Interviewer: A phenylalanine on a strand of the target is what catches my eye: a greasy ring that a binder can reach, with charged and polar neighbors close by. The target is bL21, a protein of the large ribosomal subunit, from Agathobacter rectalis, and the binder is a nanobody. Here are the two starting sequences, each numbered straight along the chain rather than by an antibody scheme.

Target, bL21: MYAIIATGGKQYKVSEGDIITIEKLGVEAGEKVTFDQVLVVGGDDLKVGDPTVAGATVEASVVKEGRAKKVIVYKYKRKTGYHKKNGHRQAFTQVKIEKING
Starting nanobody: QVQLVESGGGLVQAGGSLRLSCAASGRTFSISMMGWFRQAPGKEREFVAAINGSGGDTYYADSVKGRFTISRDNAKNTVYLQMNSLKPEDTAVYYCAAADASYSGKPTEYFFQYWGQGTQVTVSS

Modelled complex:
Amino acid sequence: MYAIIATGGKQYKVSEGDIITIEKLGVEAGEKVTFDQVLVVGGDDLKVGDPTVAGATVEASVVKEGRAKKVIVYKYKRKTGYHKKNGHRQAFTQVKIEKING
Amino acid sequence: QVQLVESGGGLVQAGGSLRLSCAASGRTFSISMMGWFRQAPGKEREFVAAINGSGGDTYYADSVKGRFTISRDNAKNTVYLQMNSLKPEDTAVYYCAAADASYSGKPTEYFFQYWGQGTQVTVSS
Repeated sequence: MYAIIATGGKQYKVSEGDIITIEKLGVEAGEKVTFDQVLVVGGDDLKVGDPTVAGATVEASVVKEGRAKKVIVYKYKRKTGYHKKNGHRQAFTQVKIEKING
Repeated sequence: QVQLVESGGGLVQAGGSLRLSCAASGRTFSISMMGWFRQAPGKEREFVAAINGSGGDTYYADSVKGRFTISRDNAKNTVYLQMNSLKPEDTAVYYCAAADASYSGKPTEYFFQYWGQGTQVTVSS
């Protein structure tokens, strides 16, 4: 059995036991998150939402949060060094899919 | 999108009560957790209370626990904050917030994608 969930403006196809990386939620490792935006529940029977499957949820636990690794920064030794760029790294949450309630 | 509109703020004497409301409109099927944050002048915005979409579990900041009660009416897509035994320290702009997932614990502001414009609560001595 699988589900398609929507969170953070993106969609994810998930099965129980999957580990996925999503937009940062500001949560601690070991905490539980429930996704209520379930667009599809698939397996033996197919349920397609309008726009969500009523009563369907996906329970997950937080593995970790972090930021994408920043790539190399050369800057203040240049003669043109007045111009500098703020390093921006994508923040993320990694979760393990514990249960699909279809 | 989702729009959140707060109401119910105002001036109240210490020891008094006030009830805030926040009505959601738009794509409300995307809302799971709803909550309240507040910001006093010169301070960082802080968590007040939240209520999960599934199961209806509630979470409170320690400073308001026992005095404030969060509840929701899913048929109206509305969350409420009943504030009792108000203190001058509760003076702040109160913001309604909503998220597309539910969290078991006290959420940070990063958890919420949708925010209201705020309603002023002033508690006089």

How does the nanobody meet that phenylalanine?

Designer: Through CDR3. The phenylalanine is F35 of the target, and the binder's A101 rests against it. On either side of A101, the backbones of S102 and S104 hydrogen-bond with the backbones of target T34 and K32, so the loop runs along the strand. The binder's F111 covers target L25 and V27, while CDR1 reaches D36, P51 and T52. All of this comes from a structure prediction model, the poses and the binding outcomes alike; no assay has measured any of it.

Interviewer: Take a mutant with two swaps, F29P in CDR1 and T108R in CDR3. How would you characterise its binding?

Designer: Unchanged, by the prediction, so the best design so far stays as it is. F29 packs against target P51 and T52; P29 keeps only P51. T108 has next to no contact, whereas R108 forms salt bridges with target E28 and E31. The new charge pairing may offset the lost packing, but the two swaps come together and can't be judged separately.

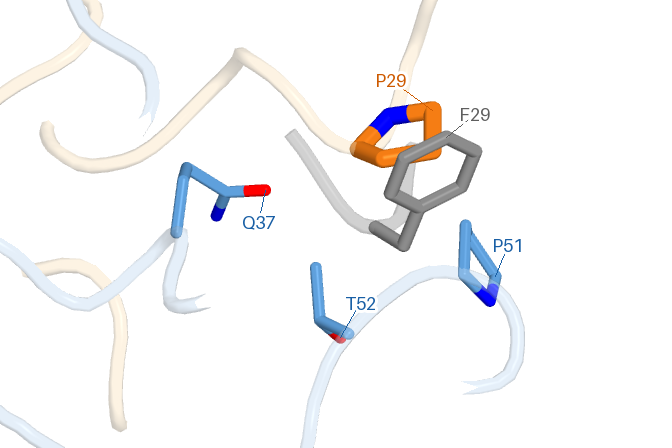
F29P close-up, with the old side chain in gray, the new one in orange and target residues Q37, P51 and T52 in blue. In every panel, a dashed line is a polar contact in that particular model; the discussion ignores those that don't recur across predictions.

Interviewer: Next, S32N in CDR1 with S102Y in CDR3. Is that a better binder than the best design so far?

Designer: No, it's predicted to be a poorer one, and it is set aside. S32 hydrogen-bonds to target D36 and packs against it, while S102 pairs backbone to backbone with T34. For the mutant the model can't settle on a binding pose, so there are no new contacts to read. Both side chains grow, which may crowd a close fit, but the pair doesn't show which swap does the harm.

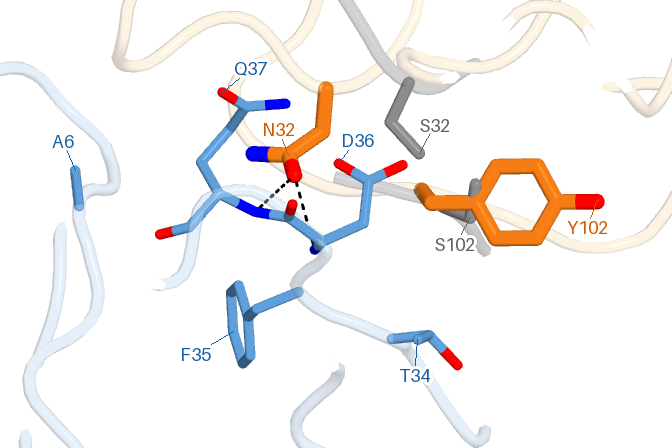
S32N and S102Y, drawn with target residues A6, T34, F35, D36 and Q37.

Interviewer: Now S32R alone. Will it let the binder engage the target more strongly?

Designer: No, less strongly, according to the prediction, and S32 stays. On charge alone, arginine looks attractive here, because S32 sits against the acidic D36 of the target. Yet the model finds no reliable placement for the mutant. My inference is that the spot suits a small side chain, and that arginine's length costs more than its charge brings.

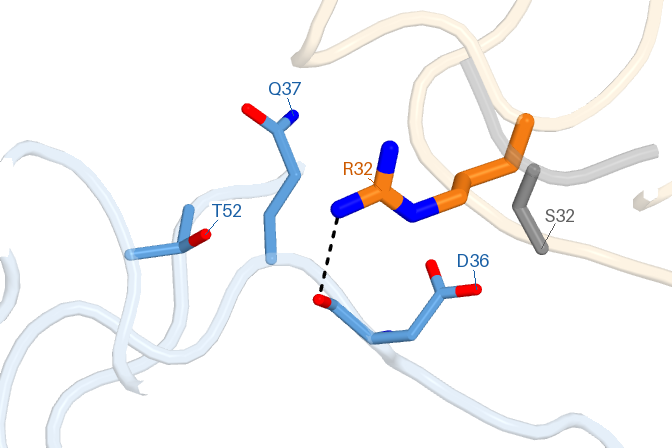
S32R beside target residues D36, Q37 and T52.

Interviewer: And S32K, the other long, positively charged choice? Keep it or drop it?

Designer: Drop it; binding is predicted to suffer. The serine's hydrogen bond and packing with target D36 are again replaced by a pose too uncertain to interpret. Lysine is also long and positive, so size remains the likelier problem. The best design so far keeps its serine.

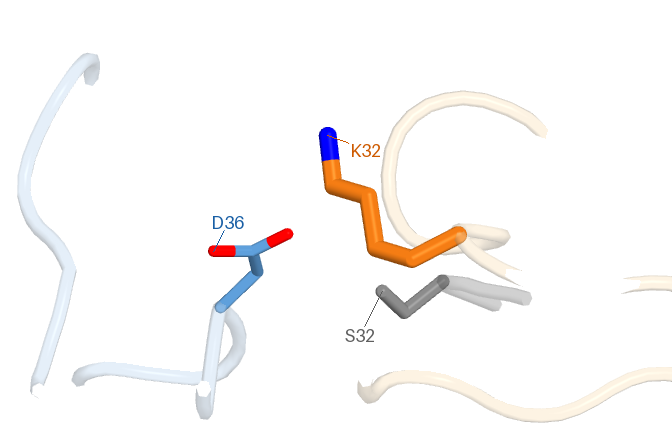
S32K beside target residue D36.

Interviewer: Back to CDR3 for a double mutant, S102W with F111L. Would it lose its grip on the target?

Designer: Yes, its grip is expected to loosen, so neither swap is carried forward. S102 pairs with the T34 backbone, and F111 packs on target L25 and V27 while its backbone bonds to that of L25. The model gives no dependable pose for the mutant. One swap adds a large ring and the other removes one, and either could be to blame.

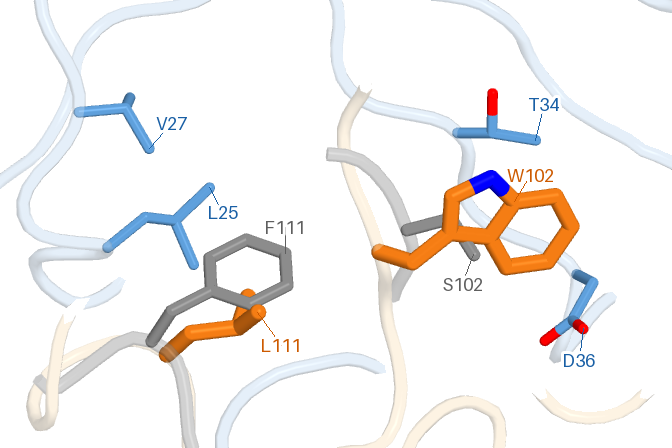
S102W and F111L, with target residues L25, V27, T34 and D36.

Interviewer: What about D100H, near the start of CDR3? Characterise the binding.

Designer: Unchanged, as predicted, and the aspartate stays. D100 hydrogen-bonds to target T7, packs on it, and reaches the backbone of G8 with its side chain. H100 bonds to T7 through its own backbone instead and packs on G8. Histidine is also polar, which may be why the swap is tolerated. Elsewhere contacts shift both ways: A101 gains packing on target L25, while F111 loses its backbone bond there.

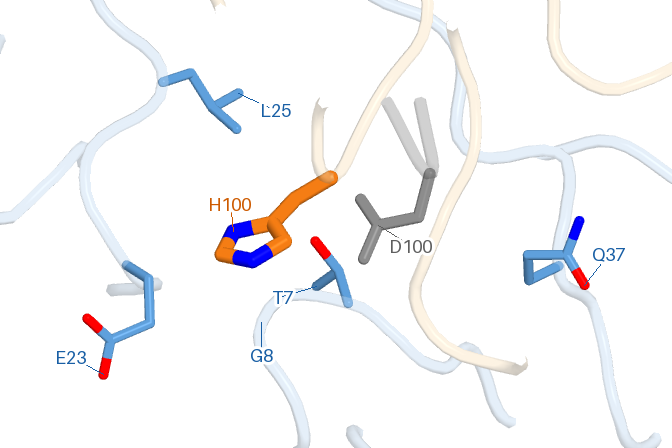
D100H, with target residues T7, G8, E23, L25 and Q37.

Interviewer: F111Y adds only a hydroxyl to the ring, late in CDR3. Is it the better binder?

Designer: No, the prediction makes it the poorer binder, and F111 is retained. The phenylalanine packs on target L25 and V27, both greasy, and its backbone bonds to that of L25. With tyrosine the modelled pose is no longer trustworthy. A likely reason is that the added polar group sits badly against such an oily surface.

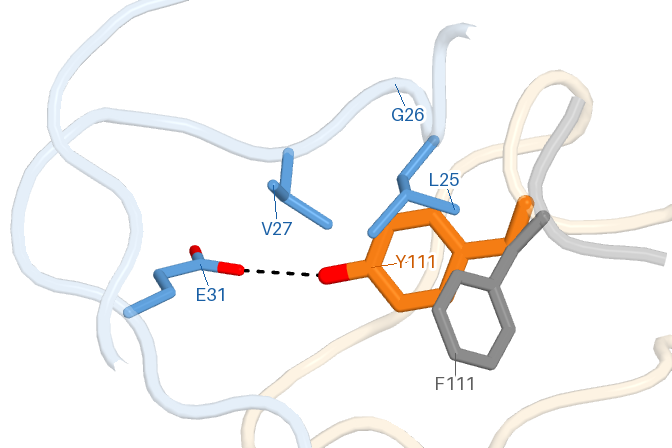
F111Y, with target residues L25, G26, V27 and E31.

Interviewer: Then Y103H, in the middle of CDR3. Does it engage the target more strongly?

Designer: Yes, more strongly, by the prediction, and H103 joins the best design so far. Y103 packs on target V27 and E31 and hydrogen-bonds to E31; H103 keeps just the hydrogen bond. The neighbors gain: S102 bonds to D36, the S104 side chain bonds to the K32 backbone, and F111 packs on V33. Against that, D100 loses its bond to T7 and F111 its backbone bond to L25. Perhaps a smaller side chain at 103 lets the loop settle better.

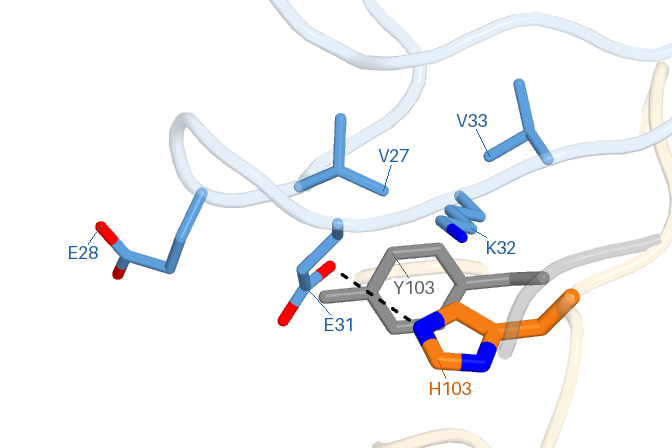
Y103H, with target residues V27, E28, E31, K32 and V33.

Interviewer: With H103 in place, try S102F. Keep or drop?

Designer: Drop it; binding is predicted to suffer badly. S102 now has two links to the target, backbone pairing with T34 and a hydrogen bond to D36. The phenylalanine mutant has no pose the model trusts. This swap is alone, so the loss is its own, and I suspect the bulky ring doesn't fit where the loop lies close to the strand. Serine stays.

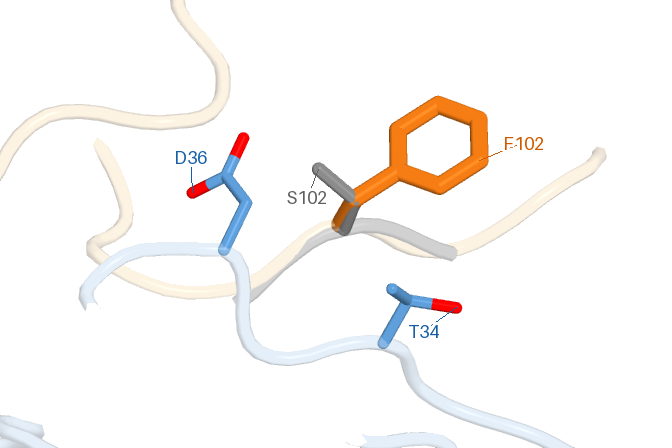
S102F, with target residues T34 and D36.

Interviewer: S104G strips a side chain from the same loop. Would that mutant lose grip?

Designer: No, its grip is predicted to stay the same. S104 pairs with target K32 backbone to backbone, and its side chain also packs on K32 and bonds to that residue's backbone. G104 gives up the side-chain contacts but keeps the backbone pairing, which is probably the part that matters. With no gain, the best design so far keeps S104.

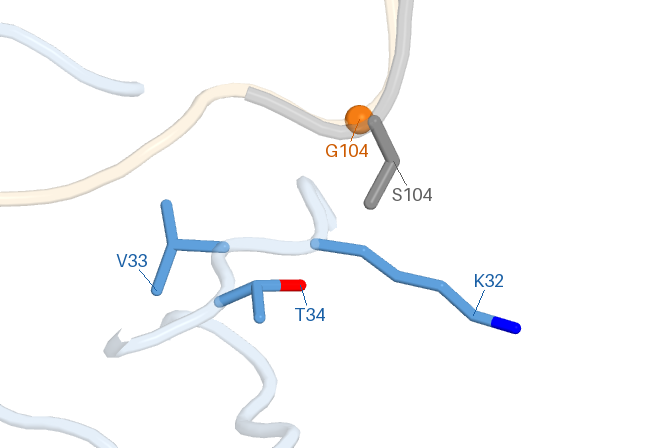
S104G, with target residues K32, V33 and T34.

Interviewer: Further along CDR3, Y110I. How does its binding come out?

Designer: Improved, in the model's prediction, so I110 is carried forward. Y110 only grazes target L25 and G26, while I110 packs on K24 and G26. D100 regains its hydrogen bond to T7 and H103 packs on V27, though S102 loses its bond to D36. Those changes run in both directions, so the contacts don't fully explain the gain.

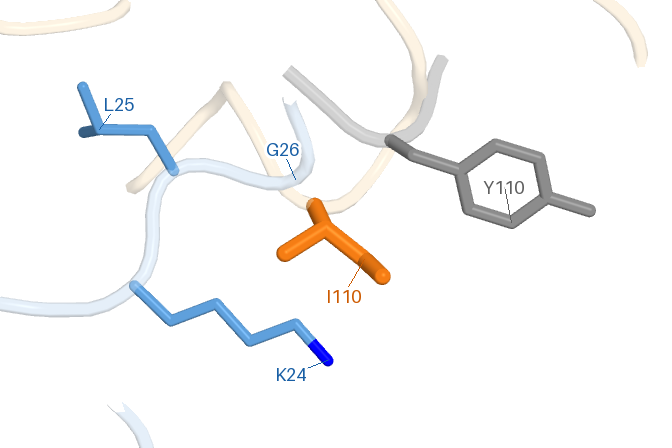
Y110I, with target residues K24, L25 and G26.

Interviewer: Now I31R in CDR1 together with Q113D at the far end of CDR3. A better binder?

Designer: No, a poorer one, as predicted, and both swaps are left out. I31 has no steady contact, whereas R31 packs on target D36, G55 and T57 and bonds to the G55 backbone. Residue 113 touches nothing lasting either way. Meanwhile F29 loses P51, S30 loses its bond to Q37 and D100 loses its bond to T7. The new contacts may not repay those losses, and the pair hides each swap's share.

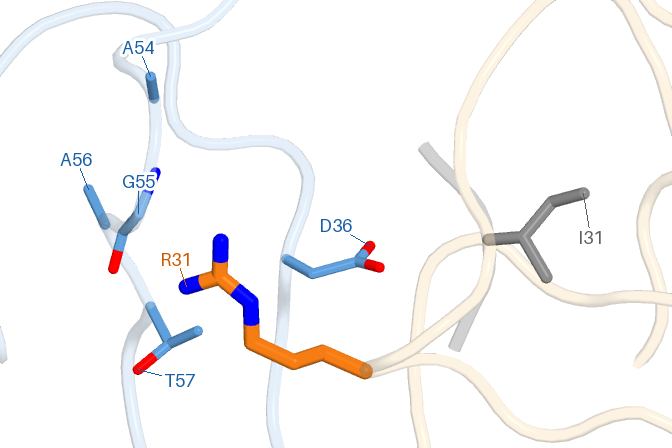
I31R, with the old binder laid onto the new pose and target residues D36, A54, G55, A56 and T57.

Interviewer: F111L appeared earlier with a partner. By itself, does it strengthen the engagement?

Designer: No, the binder is predicted to hold far less strongly, and F111 stays. The ring's packing on target L25 and V27, and the backbone bond to L25, give way to a pose the model can't pin down. Leucine is greasy too, so oiliness alone seems not to be enough; the broad aromatic ring probably matters.

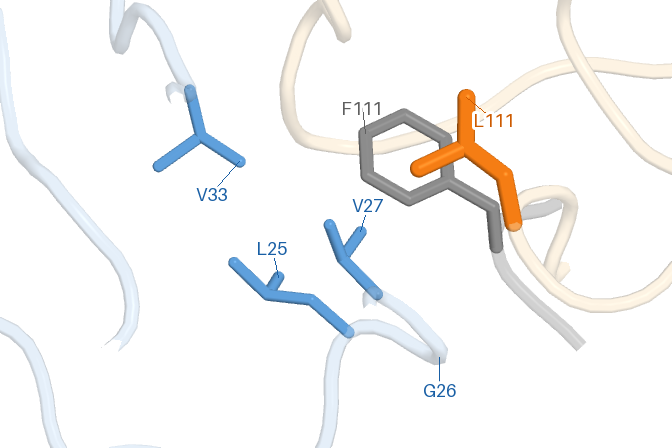
F111L, with target residues L25, G26, V27 and V33.

Interviewer: And S102P? Keep it or drop it?

Designer: Drop it; a large loss of binding is predicted. S102 pairs through its backbone with that of target T34. Proline lacks the backbone N–H that such pairing often uses and stiffens the chain, a likely reason that no convincing pose emerges. S102 remains in the best design so far.

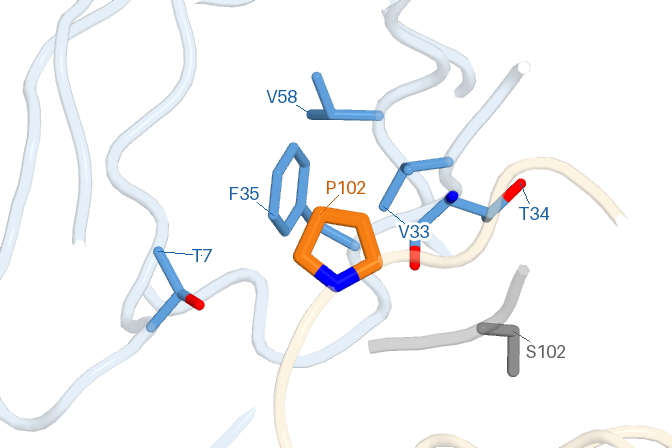
S102P laid onto the earlier design's pose, with target residues T7, V33, T34, F35 and V58.

Interviewer: That brings us to A101, the residue against F35. Would A101V loosen the grip?

Designer: No, the grip is expected to tighten, and V101 is carried forward. A101 packs on target F35 alone; V101 reaches L25, V33 and F35. A somewhat larger greasy side chain probably fills this oily patch better. S54 also gains a hydrogen bond to D36, while S30 loses its bond to Q37 and the S104 side chain its bond to the K32 backbone.

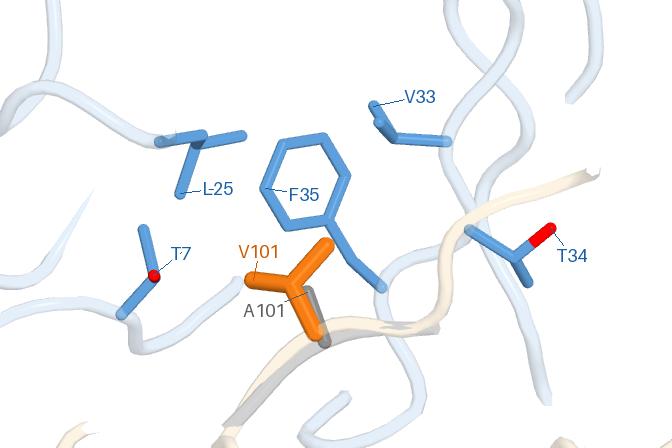
A101V, with target residues T7, L25, V33, T34 and F35.

Interviewer: With V101 in place, I110Y restores the original tyrosine. Characterise that.

Designer: Unchanged binding, by the prediction, so I110 stays. The isoleucine now packs on target G26 only, and Y110 spreads over K24, L25 and G26. Set against that, S54 loses its bond to D36. The extra contact seems to buy little, perhaps because this is the edge of the interface.

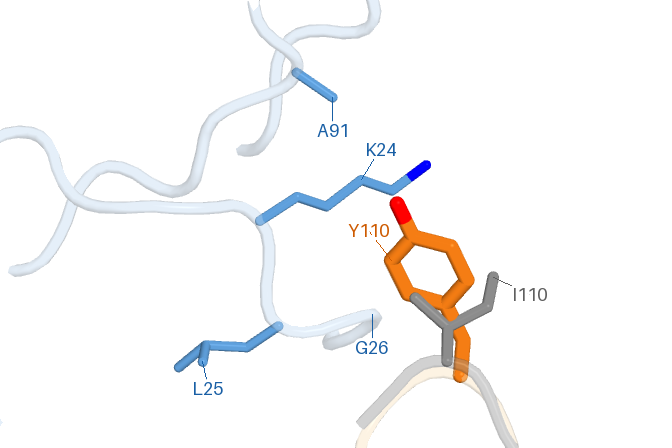
I110Y, with target residues K24, L25, G26 and A91.

Interviewer: Another pair in CDR3: H103L and I110N. Better than the best design so far?

Designer: Yes, it's predicted to be the better binder, and both swaps go forward. H103 packs on target V27 and hydrogen-bonds to E31; L103 gives up that bond and packs on both. I110 packs on G26, while N110 hardly meets L25. Leucine's greasy fit against V27 may account for the gain, but the swaps aren't tested apart.

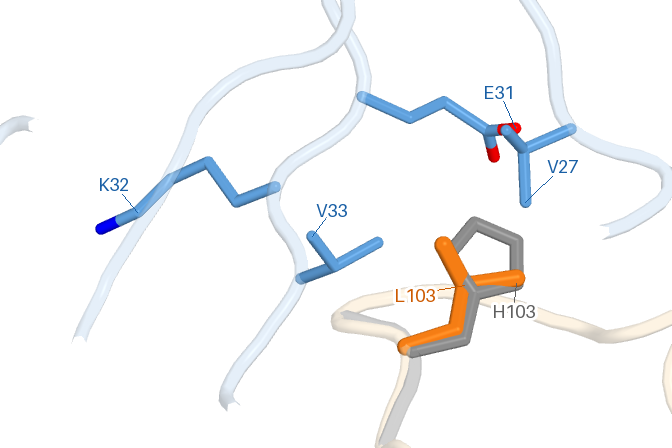
H103L, with target residues V27, E31, K32 and V33.

Interviewer: Return to 104, this time with S104P. Stronger engagement?

Designer: No, far weaker, the model predicts, and S104 is kept. The serine pairs with the K32 backbone and packs on that residue; P104 loses the pairing and scarcely meets it. L103 also comes away from E31, and F111 from L25. F29 and S30 pick up contacts with A6, and F29 with L39, without rescuing the mutant. Losing the backbone pairing is the likely cause.

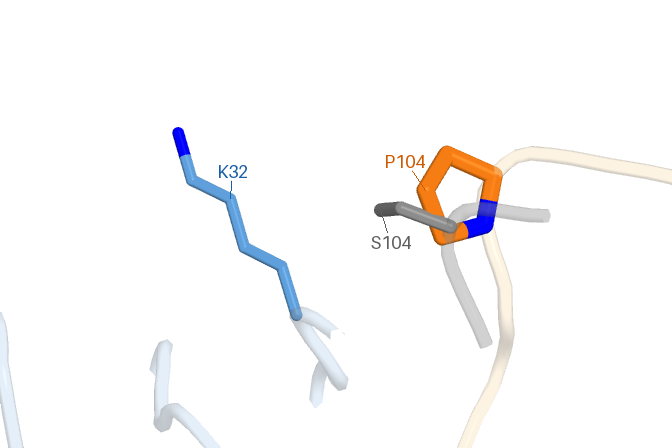
S104P, with target residue K32.

Interviewer: And S30F in CDR1 with V101T in CDR3? Keep or drop?

Designer: Drop it; binding is predicted to suffer. S30 bonds to target Q37 through its backbone, and F30 loses that bond. T101 gains a hydrogen bond to T7 and still packs on L25 and F35, but no longer on V33. Threonine is close to valine in size but more polar, which may suit this greasy patch less. The blame can't be divided between the two.

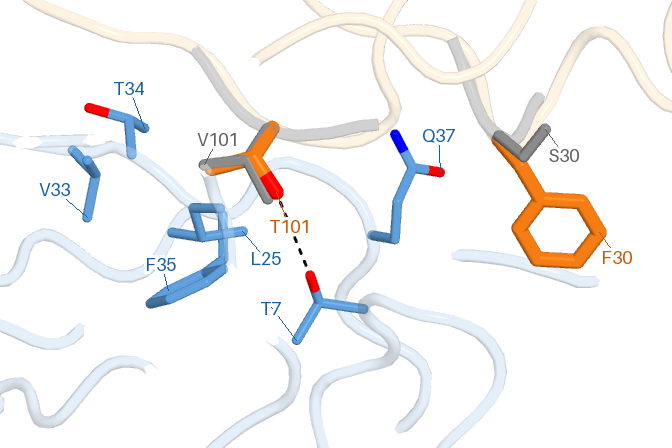
S30F and V101T, with target residues T7, L25, V33, T34, F35 and Q37.

Interviewer: So which design stands as the overall best?

Designer: The one carrying A101V, Y103L and Y110N relative to the start. It is predicted to bind far better than the starting design, with a confidently modelled interface.

Final nanobody: QVQLVESGGGLVQAGGSLRLSCAASGRTFSISMMGWFRQAPGKEREFVAAINGSGGDTYYADSVKGRFTISRDNAKNTVYLQMNSLKPEDTAVYYCAAADVSLSGKPTENFFQYWGQGTQVTVSS

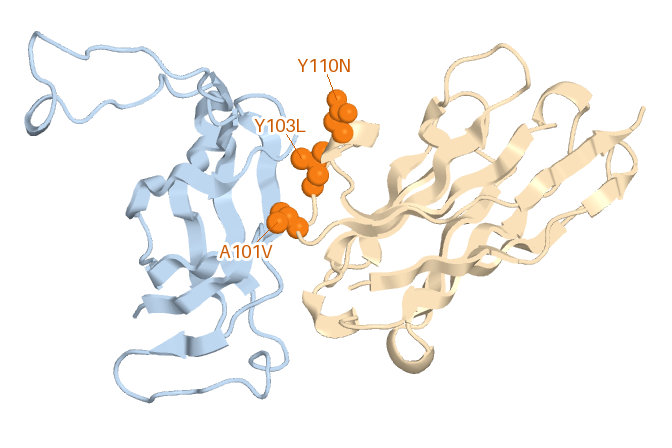
The whole final complex, with the target in pale blue, the binder in pale orange and the side chains that differ from the start as orange spheres.

Interviewer: What does this target want from a binder?

Designer: The predictions favor a CDR3 that pairs with the target strand through its backbone at 102 and 104. Position 102 wants a small residue such as serine: phenylalanine and proline each fail alone, and tyrosine and tryptophan fail in pairs. Position 104 accepts serine or glycine, but not proline.

Around that pairing, the greasy contacts count. Position 111 wants phenylalanine, for L25 and V27; tyrosine and leucine both do worse. Position 101 favors valine over alanine, against L25, V33 and F35, and threonine looks poorer, though it is tried only alongside S30F. At 103, histidine beats tyrosine and leucine does better still, with the caveat that leucine arrives together with N110.

In CDR1, position 32 wants a small serine beside D36. Arginine and lysine both lose there despite their favorable charge, and asparagine loses in a pair. Position 100 takes aspartate or histidine about equally well, and 110 tolerates quite different side chains. Positions 29, 30 and 31 are changed only in pairs, so their lessons stay open.

The things to avoid, then, are bulk at 102, long side chains at 32, proline in the paired stretch, and any trade of the ring at 111. A new contact, even a charged one, is no promise of stronger predicted binding if it disturbs the contacts already there.